The target was a response regulator receiver domain-containing protein from Cytophagales.

Target sequence: MKSSGLTCIVDDNPDFRILIHHFFTQSCPQHSILLFASGQALLDALPQMSPPPSLILLDRHMPGLDGHQTLELLKQHPIYKRIPVVMISAQASRKEIDGCYESGVNSFLSKNPDFTSLQEALSTVCRYWLDLNLIPSAL

Starting minibinder sequence: SPREREVRKLDKKAKKYVKETKEYHEEAEEGDVGDAKKALKKMKKLLKKEKRLYNAAKRKGYKKLAGKLSWKVFLIEALVEDVKDLIAEMEQ

Folding the sequences together gives this model.
């Protein structure tokens, strides 16, 4: 029996955090989530998580420490570099997407055009990263 | 332009309904079961109003606005479900 996984979700928009909480409660209830309002809040909390999260959903555009900067810090860390990061953005140029892949993002999703489209993408994310994906042993 | 003015007007209404829904959600959380039931009734009316704005934007071809309003409709739906769950818990 596969154990449940923890997903950390980082987005500065409180409405998005409400929507994502509702999505996981209804569609992925076997998996735990923690919600963070900033990249710094996630980074501050990670050392206290045992085990570390199985997945990070990361907003690209946030004030202060943005999603790309947060991604860089995660992927440069000797332990956290192994955690899959899926970036989610309402708007991203090709250059921004390419830059995130150069920094080691595992996947990049669009919030456009609407929430129904994102729900479908998040169902796939949950199934692949949380149900099918094999978590690295060093976490 | 008249189209831009209409889009802004619909967007303002949609934002207002979300704000009012959040206020009723807070009232439900802070009140007794009677307060929560009153709040739920108001929130369901706001959901219907938001859906009408969404449908109007779709019919008029305001694609960007319709996309934004879909997010707001789902948000109000999520808040309605939260209060339904709260009431069920209060009545146990």
């Amino acid at each position: 029996m596969k154990s449940s996984g923890l997903t950390c979700i980082v987005d500065d928009n409180p409405d998005f955090r409400i929507l994502i909480h509702h999505f996981f409660t209804q569609s992925c209830p076997q998996h735990s989530i923690l919600l963070f309002a900033s990249g710094q809040a996630l980074l501050d909390a990670l050392p206290q998580m045992s085990p570390p999260p199985s997945l990070i959903l990361l907003d690209r555009h946030m004030p202060g420490l943005d999603g790309h900067q947060t991604l860089e810090l995660l992927k440069q860390h000797p332990i956290y570099k192994r955690i899959p990061v899926v970036m989610i953005s309402a708007q991203a140029s090709r250059k921004e997407i390419d830059g995130c892949y150069e920094s080691g993002v595992n996947s990049f999703l669009s919030k456009n055009p609407d929430f129904t489209s994102l729900q479908e993408a998040l169902s796939t994310v949950c199934r692949y990263w949380l149900d099918l994906n094999l978590i690295p042993s060093a976490l | 332009s008249p189209r831009e003015r209409e889009v802004r007007k619909l967007d303002k209404k949609a934002k207002k309904y979300v704000k009012e829904t959040k206020e009723y959600h807070e009232e439900a959380e802070e009140g007794d079961v009677g307060d929560a039931k009153k709040a739920l009734k108001k929130m369901k009316k706001l959901l219907k109003k938001e859906k009408r704005l969404y449908n109007a934007a779709k019919r008029k071809g305001y694609k960007k606005l319709a996309g934004k309003l879909s997010w707001k409709v789902f948000l109000i739906e999520a808040l309605v479900e939260d209060v339904k769950d709260l009431i069920a818990e209060m009545e146990q």

Every structure and outcome described here was computed, and none was confirmed by experiment.

The first trial put tyrosine in place of Glu81, which lay on the binder's third helix and rested against the target's His22. With this mutation, the binder was predicted to bind about as tightly as before. The tyrosine kept the contact with His22 and also reached the target's Gln26, but the extra reach apparently added little. The starting sequence remained the working design.

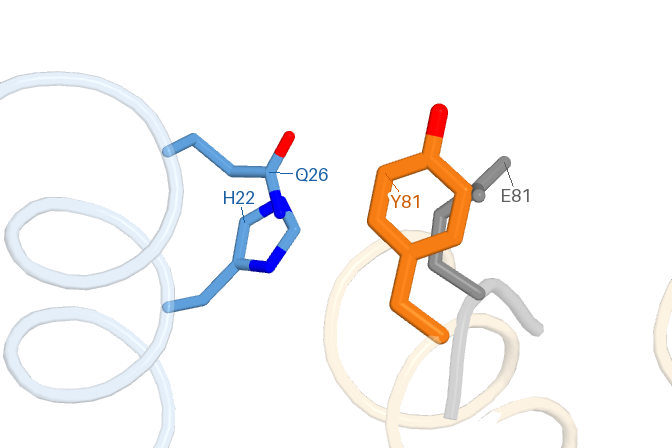
Tyrosine (orange) in place of the binder's Glu81 (gray), with the target's His22 and Gln26 in blue. In every panel, a dashed line is a polar contact in that particular model; only those that persist from model to model count as bonds in the text.

The second trial placed histidine at the position of Phe74, a third-helix residue that leaned on the target's Phe115. The change increased the binder's predicted affinity. Histidine still met Phe115 and added a hydrogen bond to the target's Gln119. A compact ring with polar nitrogens probably suited a spot bordered by both an aromatic side chain and an amide. His74 was carried into the working design.

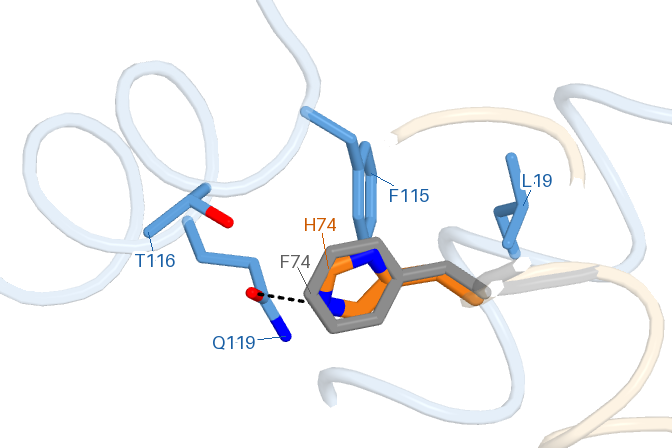
Histidine in place of Phe74, with the target's Leu19, Phe115, Thr116 and Gln119.

Next came serine in place of Trp71, also on the third helix. The tryptophan lay against the target's Phe16, Leu19, Phe115 and Leu118, along with Lys111 and Asp114. Introduced into the working design, serine produced a large loss in predicted binding. The binder adopted a different pose, in which Ser71 formed a hydrogen bond to the target's Asn13. So small a side chain presumably could not cover the hydrophobic patch that had held the helix in position. Trp71 was retained.

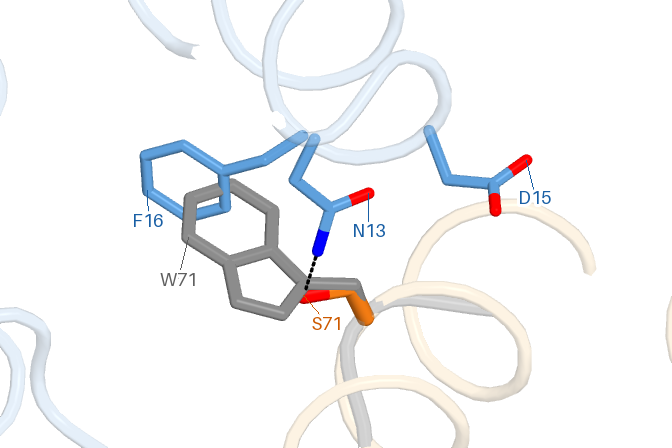
Serine in place of Trp71, with the earlier binder laid onto the new pose and the target's Asn13, Asp15 and Phe16 shown.

The fourth trial put phenylalanine in place of Leu75, which sat one helical turn beyond Trp71 and touched the target's Asp15, Ile18 and Leu19. Judged against the working design, the mutation conferred much weaker predicted binding. The phenylalanine met Asp15 and Ile18 but no longer Leu19. Both side chains are hydrophobic, so shape was the likelier difficulty, with a flat ring fitting this stretch of target helix less well than a branched leucine. Leu75 stayed.

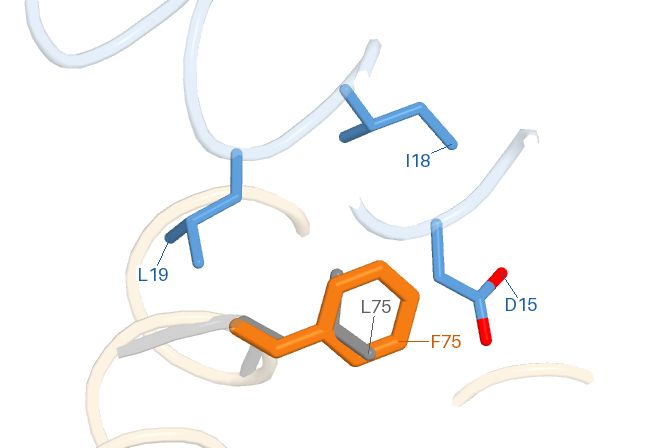
Phenylalanine in place of Leu75, beside the target's Asp15, Ile18 and Leu19.

The fifth trial tested tryptophan in place of His74, the binder residue that touched the target's Phe115 and hydrogen-bonded to its Gln119. The computed verdict was sharply reduced binding. Tryptophan lay against both target residues but made no hydrogen bond. Phenylalanine had also lacked that bond, so the bulk of the double ring may have contributed to a loss this large. The working design kept its histidine.

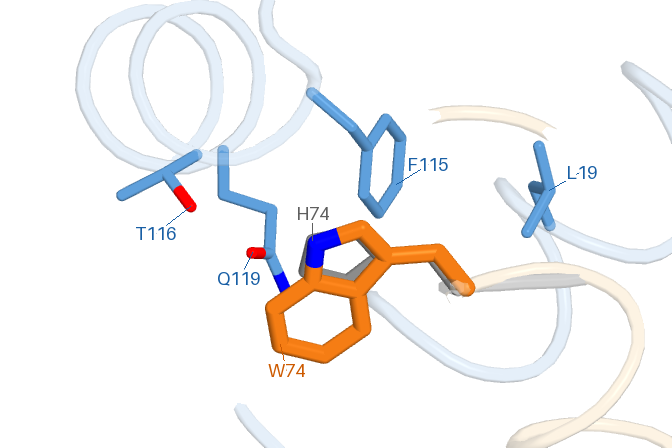
Tryptophan in place of His74, with the target's Leu19, Phe115, Thr116 and Gln119.

The sixth trial put glycine in place of Ser70, a third-helix residue in contact with the target's Asp114. This mutation disfavored binding in the prediction. Glycine made no lasting contact with the target, and the hydrogen bond between the binder's His74 and the target's Gln119 disappeared as well. Besides removing a side chain, glycine tends to loosen a helix, which could account for a disturbance one turn away. Ser70 was kept.

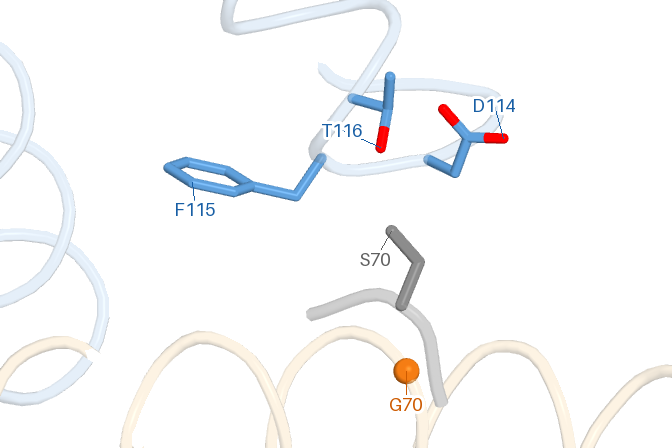
Glycine in place of Ser70, near the target's Asp114, Phe115 and Thr116.

The seventh trial combined two third-helix mutations, asparagine in place of Gly67 and leucine in place of Ala78. Gly67 had only grazed the target's Pro113 and Asp114, while Ala78 had sat against its His22. With the pair, the binder was predicted to bind far less tightly. It could not be placed reliably on the target, so there were no new contacts to interpret. Larger side chains may have crowded a close approach, but neither mutation could be blamed individually, and both were dropped.

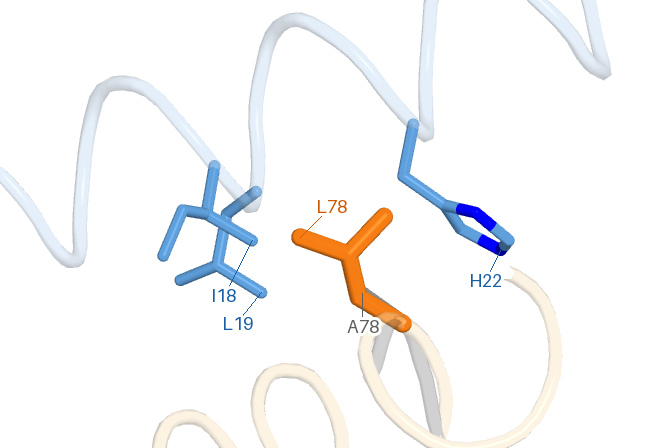
Leucine in place of Ala78, with the variant laid onto the earlier design's pose beside the target's Ile18, Leu19 and His22.

The eighth trial paired valine in place of Trp71 with histidine in place of Leu75. Between them, the original residues covered the target's patch around Phe16 and Phe115 and the adjoining Asp15, Ile18 and Leu19. Together the changes greatly decreased the binder's predicted affinity. Again no trustworthy pose emerged. Shrinking one hydrophobic side chain while making the other polar probably removed much of the buried surface, although their separate costs were unknown. The working design was unchanged.

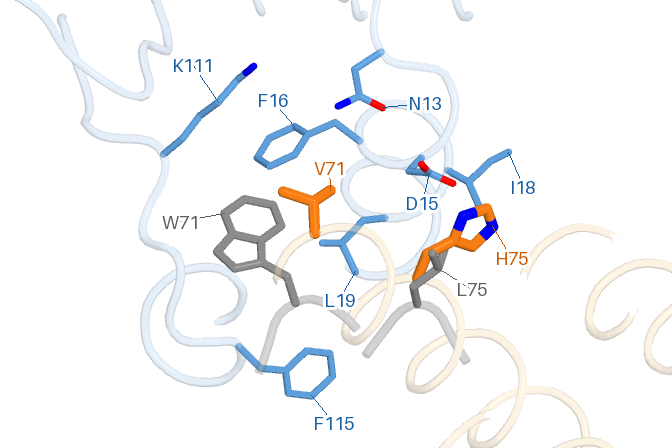
Valine in place of Trp71 and histidine in place of Leu75, with target residues including Asp15, Phe16, Ile18, Leu19 and Phe115.

The ninth trial put glutamine in place of Trp71, whose rings spanned the target surface from Phe16 and Leu19 to Phe115 and Leu118. In the working design, this produced a large loss in modelled binding. Glutamine only brushed the target's Leu19, Asn112 and Pro113, and the binder's His74 lost its hydrogen bond to Gln119. Although longer than serine, a flexible amide seemed no substitute for an aromatic face on this nonpolar surface. The mutation was set aside.

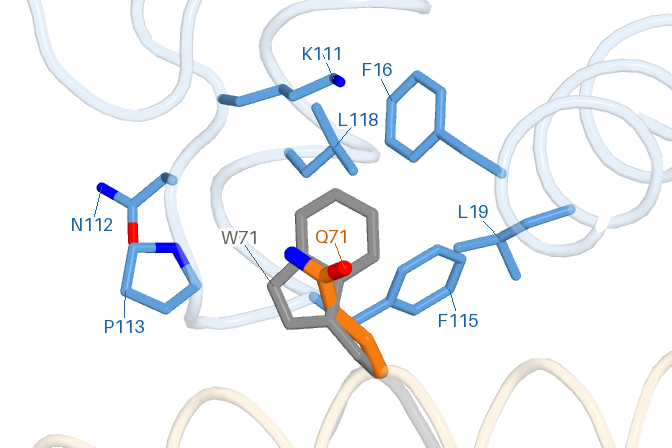
Glutamine in place of Trp71, with target residues including Phe16, Leu19, Asn112, Pro113 and Phe115.

The tenth trial introduced asparagine in place of Ala78 and histidine in place of Glu81, altering two binder residues that touched the target's His22. Compared with the working design, the pair conferred greatly diminished predicted binding. Asn78 still met His22, whereas His81 had no stable target contact. Elsewhere, the binder gained hydrogen bonds from Ser70 to the target's Asp114 and from Trp71 to the backbone of its Pro113, but lost the one from His74 to Gln119. These mixed changes did not clearly explain so large a drop, and neither mutation was kept.

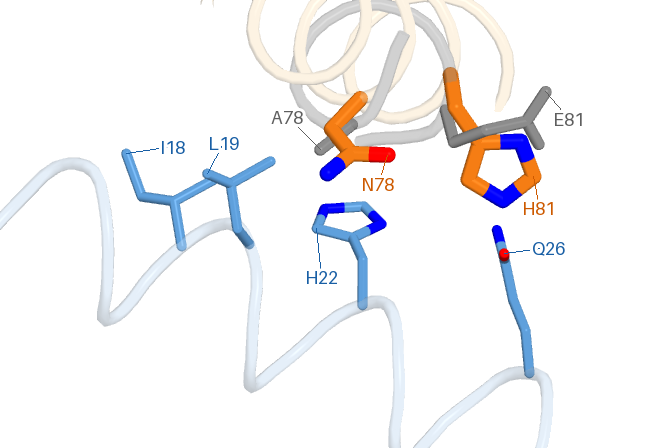
Asparagine in place of Ala78 and histidine in place of Glu81, with the target's Ile18, Leu19, His22 and Gln26.

The eleventh trial tested tyrosine in place of Ser70, the small residue beside the target's Asp114. At this point in the binding region, tyrosine was predicted to disfavor binding. It touched Asp114 and Phe115 and hydrogen-bonded to the Phe115 backbone. The binder also gained a salt bridge from Lys72 to the target's Asp15 and a hydrogen bond from Glu81 to its Gln26. However, Trp71 lost contact with the target's Phe16 and Lys111, and His74 lost its bond to Gln119. The bulky ring may have gained its contacts by unseating more valuable neighbors. Serine stayed.

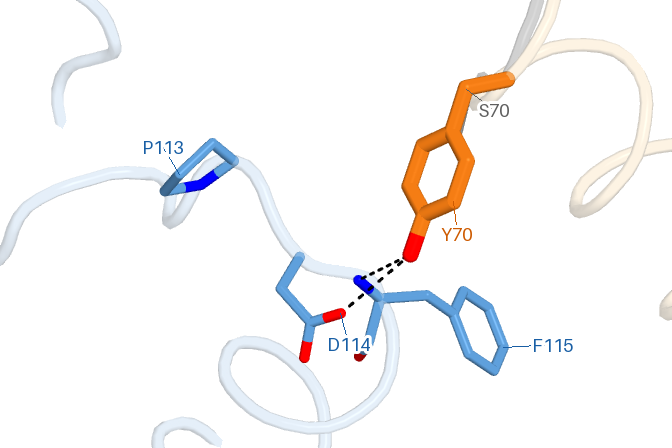
Tyrosine in place of Ser70, with the earlier binder laid onto the new pose and the target's Pro113, Asp114 and Phe115 shown.

The twelfth trial put tyrosine in place of Trp71, which contacted the target's Phe16, Leu19, Lys111, Asp114, Phe115 and Leu118. The predicted verdict was improved binding. Tyrosine preserved those contacts except for Lys111, picked up Pro113 and formed a hydrogen bond to the backbone of the target's Asn112. It probably supplied the aromatic face that serine, valine and glutamine lacked, while presenting a hydroxyl to a polar group at the edge of the patch. Tyr71 joined His74 in the working design.

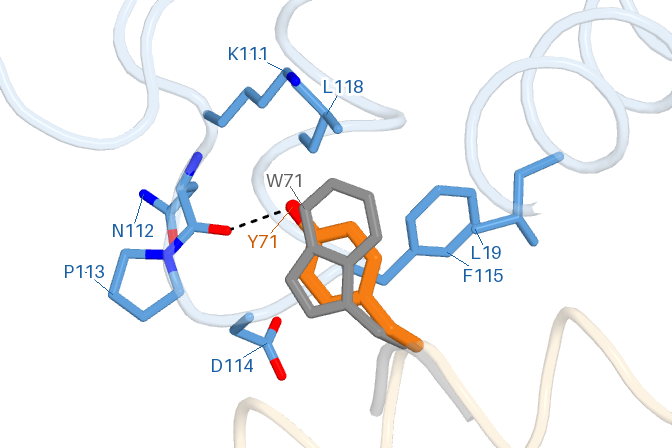
Tyrosine in place of Trp71, with target residues including Leu19, Asn112, Pro113, Phe115 and Leu118.

The thirteenth trial put arginine in place of Tyr71, exchanging the ring that covered the hydrophobic patch and bonded to the target's Asn112. With arginine, the binder was expected to bind much less tightly. Only the contact with the target's Phe115 survived. Size alone was apparently insufficient here, and burying a positive charge among leucines and phenylalanines would likely be costly. Tyr71 was retained.

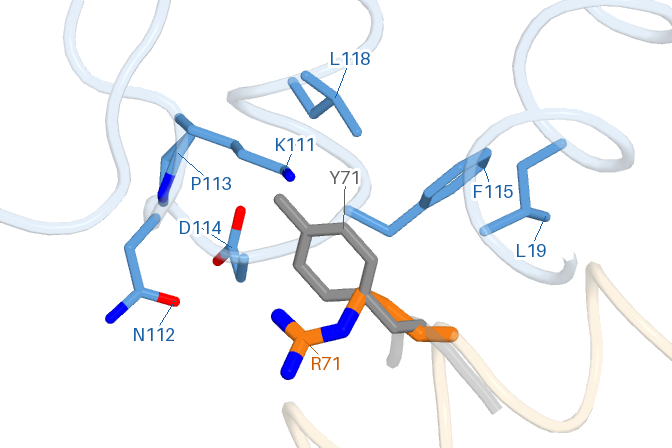
Arginine in place of Tyr71, with target residues including Leu19, Asn112, Asp114, Phe115 and Leu118.

The fourteenth trial tested asparagine in place of Leu75, which in the current working design rested on the target's Asp15 and Ile18. The change steeply decreased the binder's computed affinity. Asparagine touched Asp15 and Leu19 and hydrogen-bonded to the Asp15 backbone, but gave up Ile18, while the binder's Glu81 settled against the target's His22. The new bond probably could not repay the loss of leucine's nonpolar surface. Taken with the phenylalanine result, this suggested that both shape and hydrophobicity mattered, and Leu75 remained.

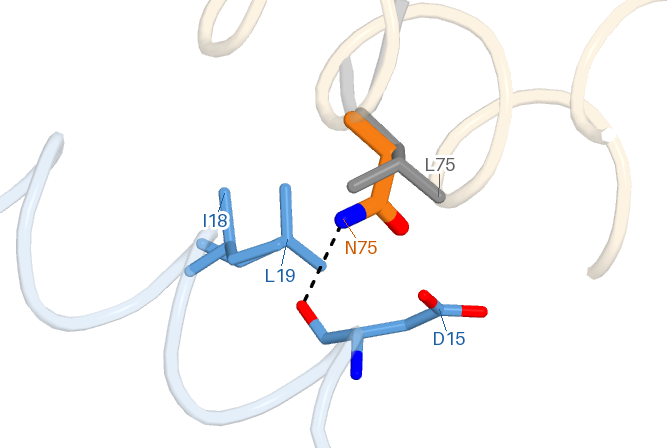
Asparagine in place of Leu75, beside the target's Asp15, Ile18 and Leu19.

The fifteenth trial combined glutamate in place of Tyr71 with isoleucine in place of Leu75. The tyrosine had occupied the target's hydrophobic patch, and the leucine had met its Asp15 and Ile18. Brought into the working design, the pair produced a large loss in predicted binding. The pose shifted, Glu71 touched only the target's Phe115, and the binder's Ser70 lost a hydrogen bond to that residue's backbone. Ile75 contacted the target's Asp15, Ile18 and Leu19, and the binder's Leu79 and Glu81 gained contacts with Ile18 and His22, respectively. The charge at position 71 seemed the likelier cause, but isoleucine was never tested alone. Neither was carried forward.

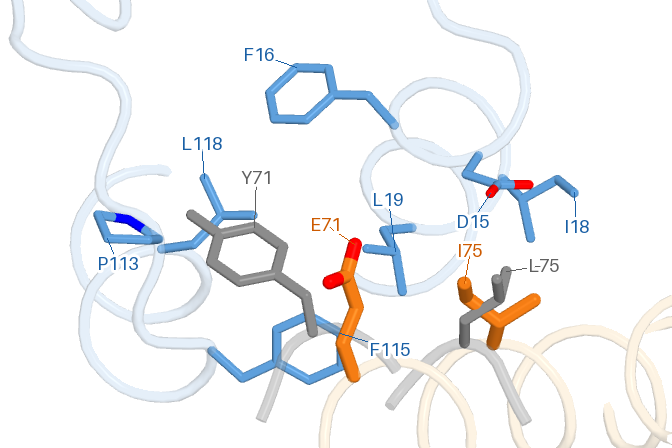
Glutamate in place of Tyr71 and isoleucine in place of Leu75, with target residues including Asp15, Phe16, Ile18, Leu19 and Phe115.

The sixteenth trial put phenylalanine in place of Tyr54 and serine in place of Ala78. Tyr54, on the binder's second helix, made only glancing contact with the target's Asp114, and Ala78 lay against its His22. The two mutations had a roughly neutral influence on predicted binding. Phe54 made no persistent target contact, while Ser78 stayed against His22 and bonded to it through its own backbone. The hydrogen bond from the binder's Tyr71 moved from the target's Asn112 backbone to that of Lys111, and the binder's Leu79 met the target's Ile18. Both substitutions may have been conservative enough to preserve the fit. The working design stayed as it was.

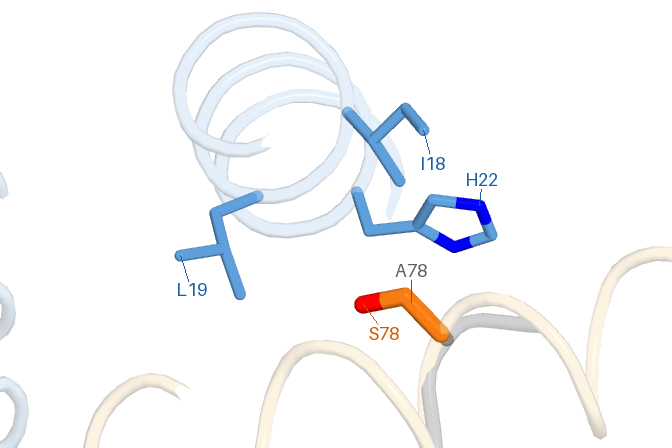
Serine in place of Ala78, with the target's Ile18, Leu19 and His22.

The seventeenth trial introduced aspartate in place of Glu81 and glutamine in place of Asp82, two third-helix residues that by then only skimmed the target's His22. Judged against the working design, the pair conferred improved predicted binding. Asp81 formed a hydrogen bond to His22, and Gln82 lightly touched the target's Ile18. The shorter acid may have positioned its carboxylate better for the histidine, though removing the neighboring charge could also have helped, and the trial did not separate the two effects. Both mutations were kept.

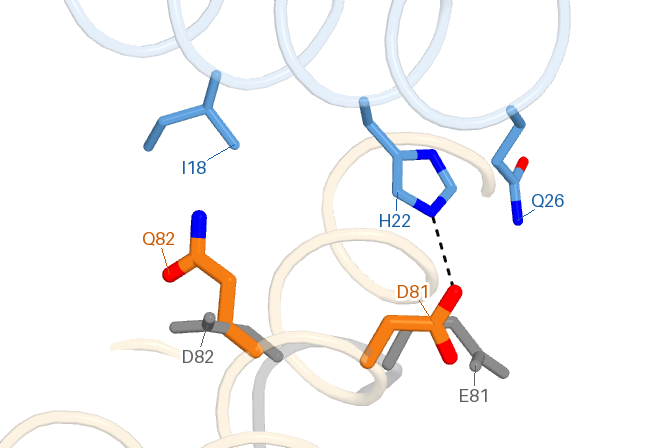
Aspartate in place of Glu81 and glutamine in place of Asp82, with the target's Ile18, His22 and Gln26.

That variant was the best of the series, differing from the start by Tyr71, His74, Asp81 and Gln82. It was predicted to bind far better than the starting design, and its interface was modelled with confidence.

Final sequence: SPREREVRKLDKKAKKYVKETKEYHEEAEEGDVGDAKKALKKMKKLLKKEKRLYNAAKRKGYKKLAGKLSYKVHLIEALVDQVKDLIAEMEQ

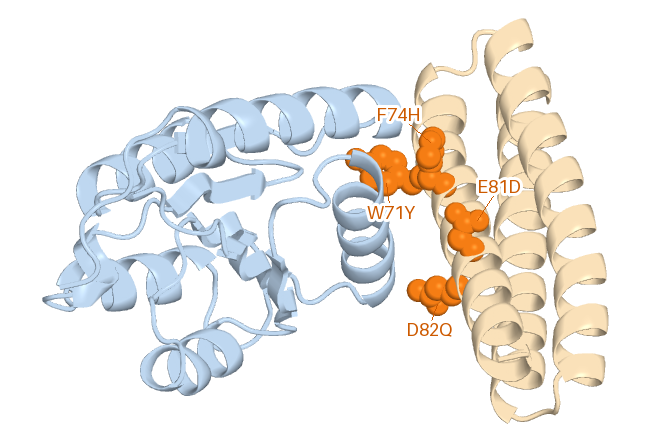
The whole final complex, with the target in pale blue, the binder in pale orange and the side chains that differ from the start as orange spheres.

Against this target, the predictions favored an interface carried by the binder's third helix and centered on positions 71 and 75. Position 71 needed an aromatic ring against the target's Phe16, Leu19, Phe115 and Leu118, and tyrosine, which also bonded to the target backbone, did best. Every variant with a small, charged or amide side chain there fared far worse. Position 75 favored leucine against the target's Asp15, Ile18 and Leu19, over both a larger ring and a polar amide.

Around that center, the predictions favored compact side chains. Histidine suited position 74, beside the target's Phe115, better than phenylalanine or tryptophan did, although its bond to Gln119 was absent from the final model. Serine at position 70, finally bonded to the target's Asp114 and Phe115 backbone, outperformed both glycine and tyrosine. The target's His22 was best met by a small residue at binder position 78 and by aspartate at 81, the latter tested only alongside Gln82. Larger residues at 78 appeared only in pairs of mutations, both of which fared badly. The salt bridge from the binder's first-helix Lys22 to the target's Asp15 was present at the start and the end but was never probed. Above all, the predictions argued against trading the hydrophobic fit at positions 71 and 75 for extra polar contacts, which repeatedly failed to make up for its loss.